# Designing a minibinder for a SnoaL-like protein

The target, a SnoaL-like domain-containing protein from Actinomycetospora: MSSSEAVAVARRLYEGFAARDTAAIGAMLHPEVRVYQAGDLPWAGTYEGPAGVGEFLRALLGHVDPRVEIVDLFAAGDAVVQIGRSRGKALATGRPFDASEVHVLRIRDGLVARFEAFVDVAAFRRALS

The starting binder, a helical protein of 79 residues: MEEELEKLADKLLDVLFKVLEVSDDSDLKIDIFKAFKEALNDPDYIDEFFEKIEKIEDKELLEEVKKYAKEFFELKKKQ

The two are predicted to dock like this:
Amino acid sequence: MSSSEAVAVARRLYEGFAARDTAAIGAMLHPEVRVYQAGDLPWAGTYEGPAGVGEFLRALLGHVDPRVEIVDLFAAGDAVVQIGRSRGKALATGRPFDASEVHVLRIRDGLVARFEAFVDVAAFRRALS
Amino acid sequence: MEEELEKLADKLLDVLFKVLEVSDDSDLKIDIFKAFKEALNDPDYIDEFFEKIEKIEDKELLEEVKKYAKEFFELKKKQ
Repeated sequence: MSSSEAVAVARRLYEGFAARDTAAIGAMLHPEVRVYQAGDLPWAGTYEGPAGVGEFLRALLGHVDPRVEIVDLFAAGDAVVQIGRSRGKALATGRPFDASEVHVLRIRDGLVARFEAFVDVAAFRRALS
Repeated sequence: MEEELEKLADKLLDVLFKVLEVSDDSDLKIDIFKAFKEALNDPDYIDEFFEKIEKIEDKELLEEVKKYAKEFFELKKKQ
């Protein structure tokens, strides 16, 4: 798979997330997909399989209403790196957050096989409190 | 050759992600990934990438990053 094809897969994933289009997201997932969210957050940890991605999204969107701003999106082999920001409000408090983030995706057979997420945990924790 | 490069990129990104998890310096974290992007696009920036990663405080993690980055960029130059 070319670097441009891998980046295109990642971009479509972010578009699906922005639209909250769970069917589009689901269609892009490798059967062995694995999500890892770093940090001490209510949606942290490891989620396996397409059902696990559903659990991740429910946990995340159950606490915050994030919008992703992509600053950089580039390939390194079949990996794609996103550098950006997550902006929005915490649902329980209504408090805003604006957190830096890095995502590392792995694309296998044209599908998202790994999604590793880092965020500025302090920014989120301030909003959640 | 392309498959080997992809394997090295995967390993390098695994160790760079560990830097994100253990470092509390937010600016360093982003700077390293931006420097990685620049070095991917232009070999003249490879030295700058190695200068940036020297700021990683965890000595064992730093050596692991240096090992995979050296192998990756050396193989990429042969491409």

The site lies mostly on the target's strands, where F74, V81, I83, V102, V104 and F118 form a hydrophobic surface bordered by charged residues such as D72, D78 and R106. Binder helices 1 and 2 lie against it.

All structures and binding effects here are a model's computed estimates, not measurements. Each trial mutates the best design so far, called the reference, and is compared with it. Mutations are always in the binder.

## Trial 1

Q: Do A9→D, F17→Y, K29→F and K37→V together make the binder bind better?

A: No, predicted binding is far worse, and the variant has no reliable placement on the target. In the reference, A9 touches target A76, F17 lies among target Y36, A38 and E116 through F118, K29 rests on target F118, and K37 forms a salt bridge with target D72. Putting a charge against alanine or removing the salt bridge could hurt, but no mutation can be singled out.

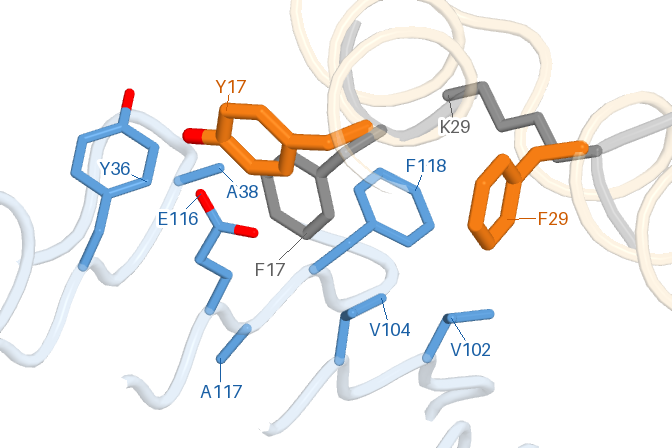
F17→Y and K29→F overlaid on the reference pose near target Y36, A38 and F118, with old side chains gray, new ones orange and target residues blue. Only one of the repeated predictions is pictured each time, with dashes for its possible hydrogen bonds; the text counts only contacts that most of the models share.

## Trial 2

Q: What's the verdict on E6→N?

A: Favourable: predicted binding improves greatly. On helix 1, E6 touches target G77 but brings its negative charge close to target D78. Asparagine keeps the contact and hydrogen-bonds to that aspartate, probably turning repulsion into attraction. This becomes the reference.

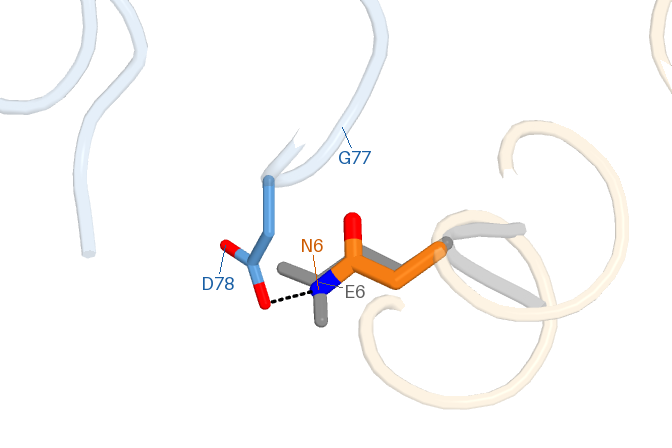
E6→N beside target G77 and D78.

## Trial 3

Q: What does L62→K do to the strength of the complex?

A: It is predicted to strengthen it. Position 62, on helix 4, has no lasting contact with the target before or after, and binder L40 loses its contact with target A76. The contacts do not explain the gain. K62 joins N6 in the reference.

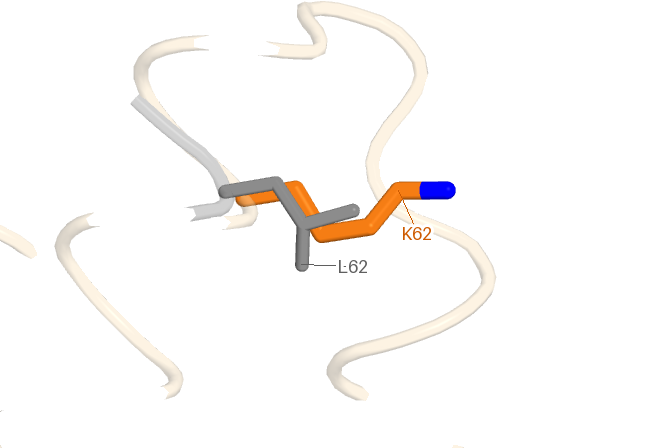
L62→K, with no target residue close enough to draw.

## Trial 4

Q: What is the expected binding outcome of E21→A?

A: Much weaker binding is expected. E21, on helix 1, hydrogen-bonds to target Y36 and lies against target Y36 and A38, whereas alanine only grazes the latter. Losing this hold probably explains the drop in this setting, despite a new contact between binder I30 and target S100.

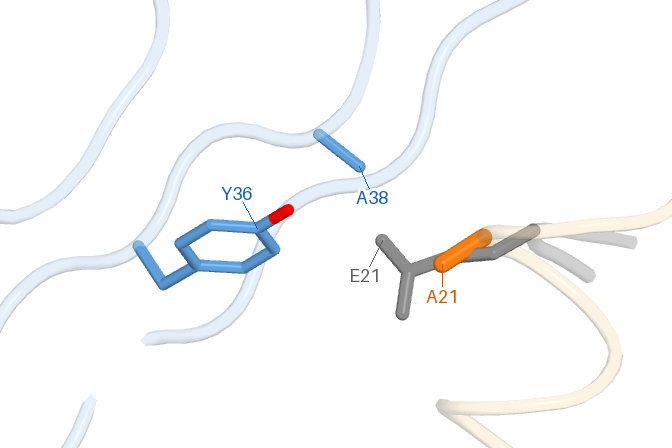
E21→A beside target Y36 and A38.

## Trial 5

Q: Does F33→M make the binder bind better?

A: No, modelled binding falls sharply. Methionine on helix 2 meets the same target residues as the ring: V81, I83 and V102. Elsewhere, however, binder N6 loses its hydrogen bond to target D78, A9 leaves target A76, and D10 loses its backbone hydrogen bond to target R106 while nearing the charge of target D78. The ring may help seat this reference so that helix 1 meets its partners.

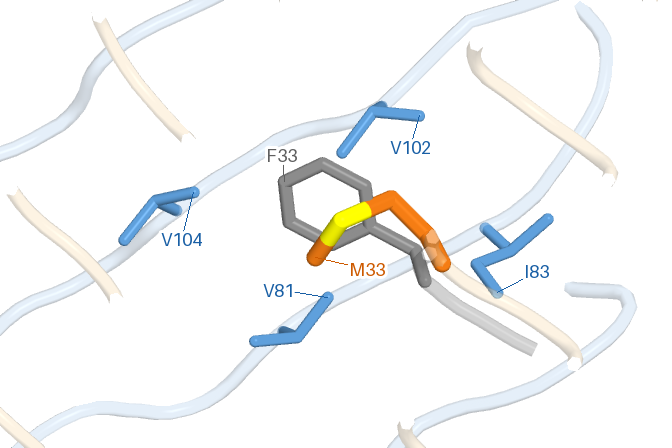
F33→M among target V81, I83, V102 and V104.

## Trial 6

Q: What's the verdict on D14→P?

A: Unfavourable, with far weaker predicted binding and no dependable bound arrangement. D14 forms salt bridges with target R106 and R114. Proline removes the charge and lacks the backbone NH that a helix needs, so it may also distort helix 1.

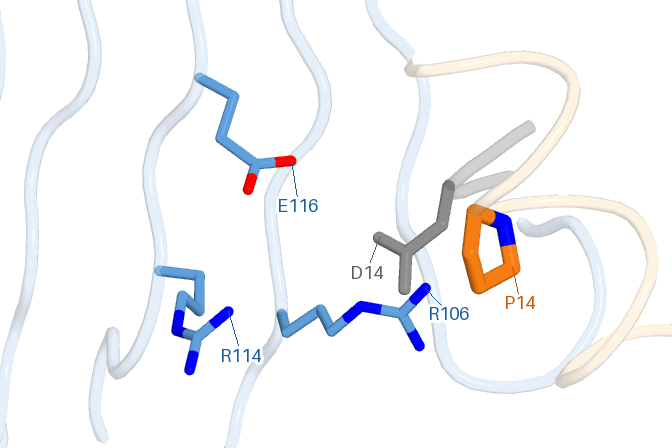
D14→P near target R106, R114 and E116.

## Trial 7

Q: What does F33→I do to the strength of the complex?

A: It weakens it greatly in the prediction. Isoleucine keeps target I83 and V102 but exchanges target V81 for F74. Binder N6, A9 and D10 lose the same interactions as with methionine, again suggesting that replacing the ring alone shifts the binder unfavourably.

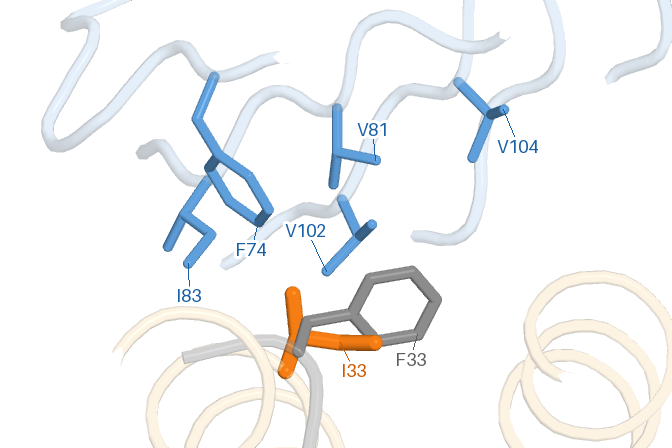
F33→I among target F74, V81, I83 and V102.

## Trial 8

Q: What is the expected binding outcome of D10→E?

A: Diminished binding is expected. Glutamate on helix 1 keeps the salt bridge with target R106, but loses the backbone hydrogen bond to it and the salt bridge with target R114. It also sits near the negative target D78. The longer side chain seems to place the same charge less well.

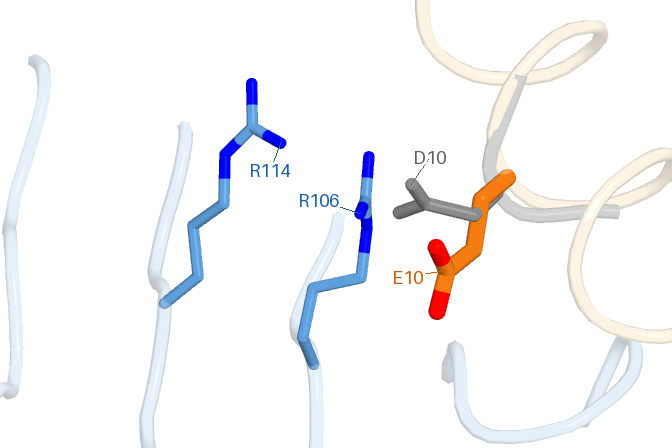
D10→E beside target R106 and R114.

## Trial 9

Q: Do F17→I, E21→A, S26→A and F33→M together make the binder bind better?

A: Yes, predicted binding goes up. Binder positions 17 and 21 leave target Y36 and A38: I17 now lies against target V104 and F118, and A21 against target F118. On helix 2, A26 touches target D120, where serine had no stable partner, and M33 keeps target I83 and V102. Binder D10 gives up target R114 and its backbone hydrogen bond to target R106, but gains a hydrogen bond to the backbone of target D78.

E21→A and F33→M each do badly alone, so their effects depend on context. Perhaps the smaller residue at 17 permits a seating that suits them, but no trial isolates this. All four enter the reference.

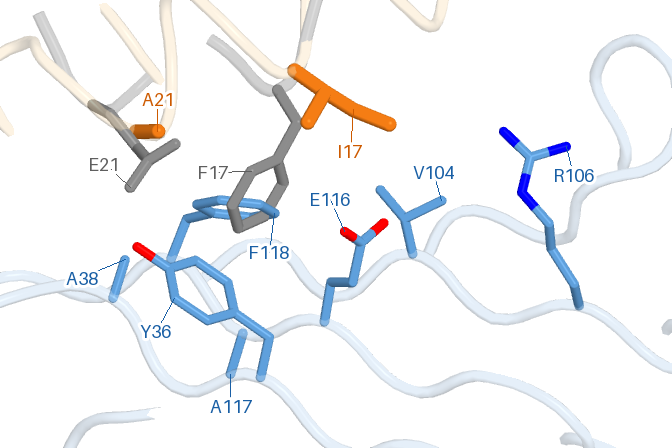
F17→I and E21→A near target Y36, A38, V104 and F118.

## Trial 10

Q: What's the verdict on L20→V?

A: Unfavourable, with weaker computed binding. L20, on helix 1, spans target V102 and F118, while valine reaches only the latter. It is probably too short to fill this hydrophobic space.

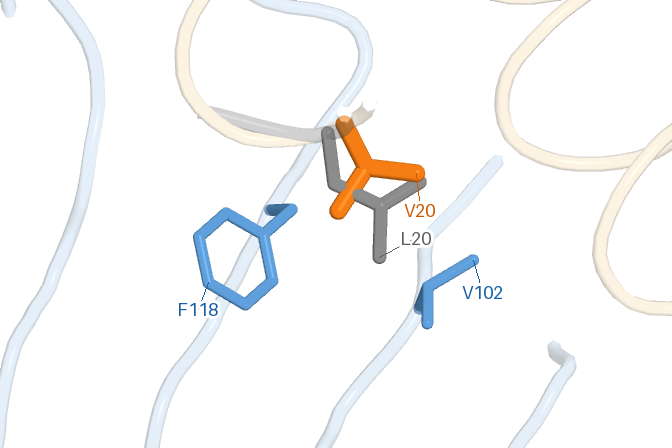
L20→V beside target V102 and F118.

## Trial 11

Q: What does D24→E do to the strength of the complex?

A: Nothing notable is predicted. This loop position keeps its charge, and neither side chain engages the target consistently. The reference keeps D24.

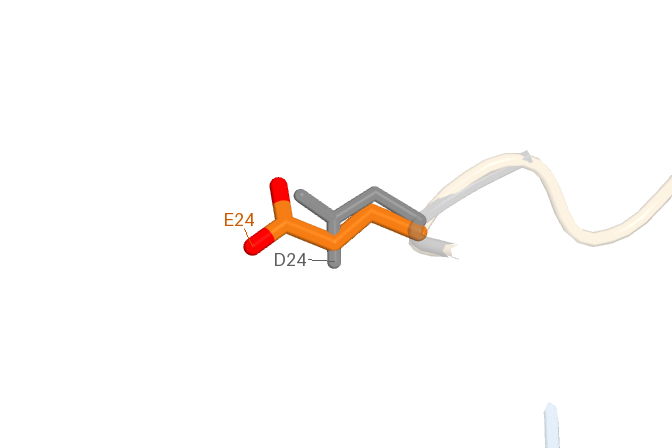
D24→E, with no target residue in drawing range.

## Trial 12

Q: What is the expected binding outcome of K77→A?

A: Binding is expected to stay about the same. Neither lysine nor alanine at this helix 4 position holds a contact with the target. The mutation is not kept.

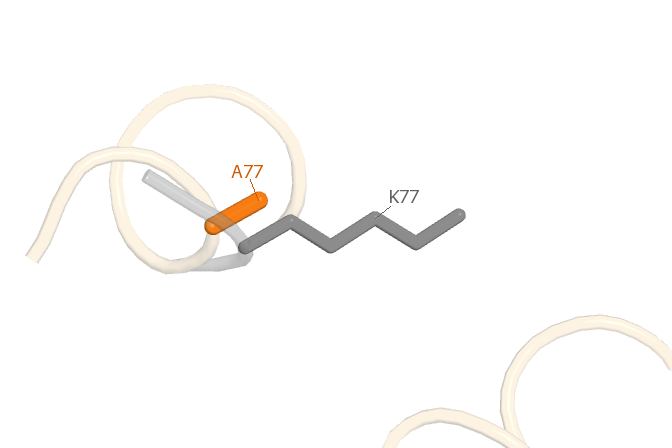
K77→A, with no target residue near enough to show.

## Trial 13

Q: Does K29→L make the binder bind better?

A: No, it is predicted to bind far worse. In the current reference, K29 on helix 2 hydrogen-bonds to the backbone of target V119. Leucine's side chain cannot do this and rests on target F118 instead. Binder L13 also loses target V81, and binder L20 loses target V102, so the hydrogen bond may steady the wider interface.

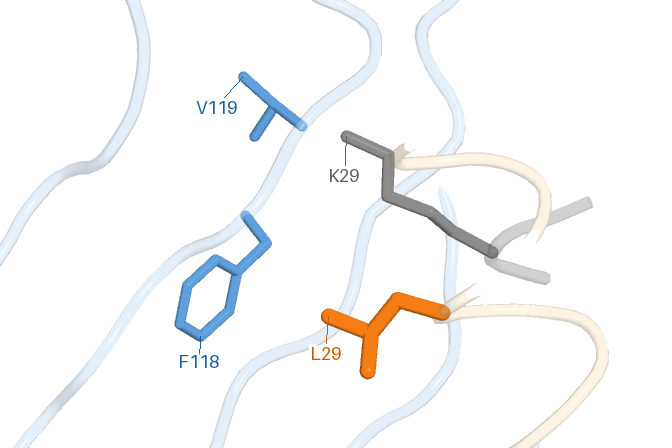
K29→L beside target F118 and V119.

## Trial 14

Q: What's the verdict on I17→M?

A: Neutral: predicted binding is essentially unchanged. Methionine keeps target V104 and F118 and also reaches target E116. Either hydrophobic side chain appears to cover this patch adequately, and I17 stays.

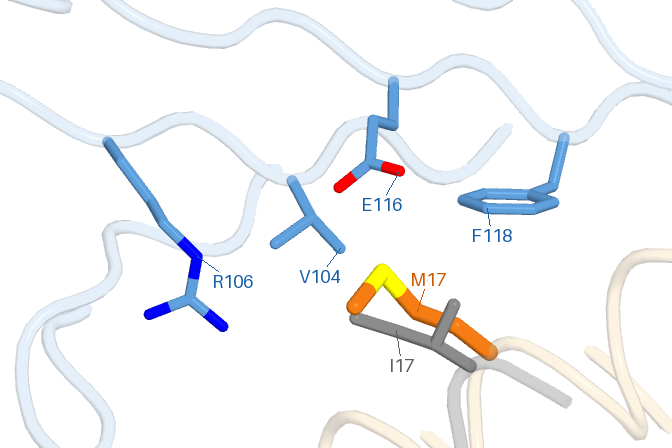
I17→M near target V104, R106, E116 and F118.

## Trial 15

Q: What do A9→M, D10→F, M33→A and F36→V do to the strength of the complex?

A: They are predicted to weaken it greatly, leaving the binder's position uncertain. A9 only brushes target G77, so methionine may crowd that loop. Phenylalanine cannot replace D10's salt bridge with target R106. The smaller residues at 33 and 36 remove bulk that covers target I83 and V102, and target F74 and A76, respectively. These possible costs cannot be separated.

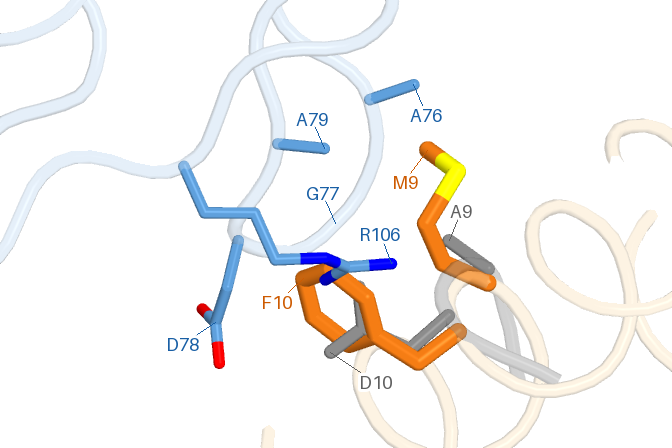
D10→F and A9→M overlaid on the reference pose near target A76, G77, D78 and R106.

## Trial 16

Q: What is the expected binding outcome of K52→Q?

A: Little change is expected. Position 52, on helix 3, has no persistent target partner in either form. Binder I30 gains target E101 and binder M33 gains target V81, without evident benefit. K52 stays.

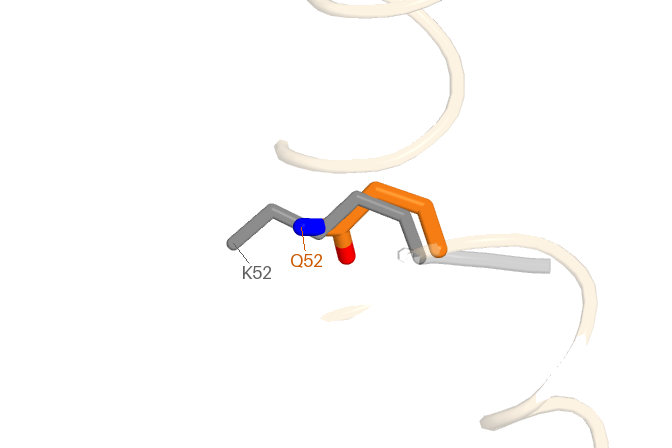
K52→Q, with no target residue close enough to appear.

## Trial 17

Q: Do I17→V, K29→E, F36→L and L40→P together make the binder bind better?

A: No, computed binding is far worse. V17 still meets target V104 and F118, but E29 loses the hydrogen bond to target V119 and only skims target F118. Binder positions 36 and 40 both let go of target F74, and proline may disturb helix 2. The lost contacts point mainly to that helix, though not to any one mutation. The reference stands.

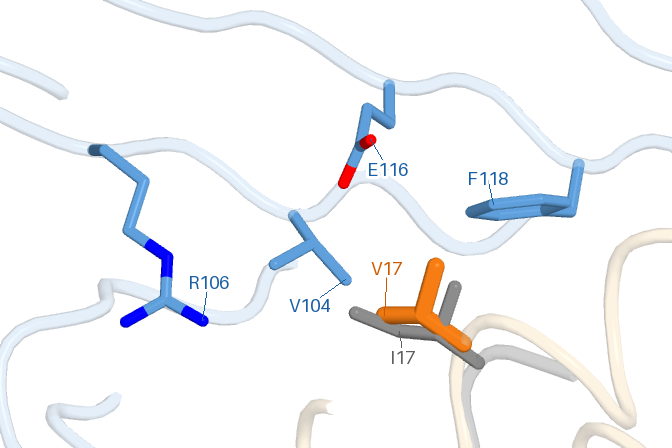
I17→V near target V104, R106, E116 and F118.

## The resulting design

The overall best comes from trial 9. It carries E6→N, F17→I, E21→A, S26→A, F33→M and L62→K, has a confidently modelled interface, and is predicted to bind far better than the start.

Its sequence: MEEELNKLADKLLDVLIKVLAVSDDADLKIDIMKAFKEALNDPDYIDEFFEKIEKIEDKELKEEVKKYAKEFFELKKKQ

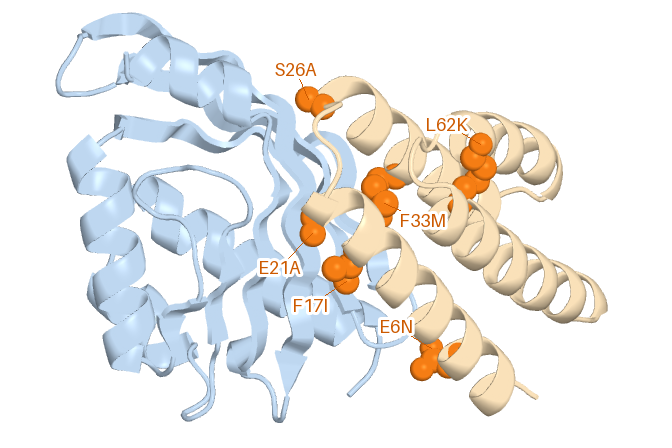
The whole final complex, with the target pale blue, the binder pale orange and side chains that differ from the start as orange spheres.

## What this target wants

The predictions favor a hydrophobic binder face across the target's strands. On helix 1, L13 covers target V81, isoleucine or methionine at 17 covers target V104 and F118, and leucine at 20 reaches target V102 where valine falls short. On helix 2, I30 and M33 meet target I83, while F36 and L40 meet target F74. Alanine at 21 and methionine at 33 are favored only as part of the combination with I17 and A26.

Around this face, the predictions favor well-placed polar groups: neutral asparagine at 6 beside target D78, aspartates at 10 and 14 facing target R106, and lysine at 29 reaching the backbone of target V119. Binder K37 pairs with target D72, though it is never tested alone. Away from the interface, lysine at 62 helps for unclear reasons, while the mutations tried at 24, 52 and 77 matter little.

The predictions argue against glutamate at 6 or 10, leucine at 29, proline in the binding helices, and shrinking hydrophobic side chains without regard to their neighbours.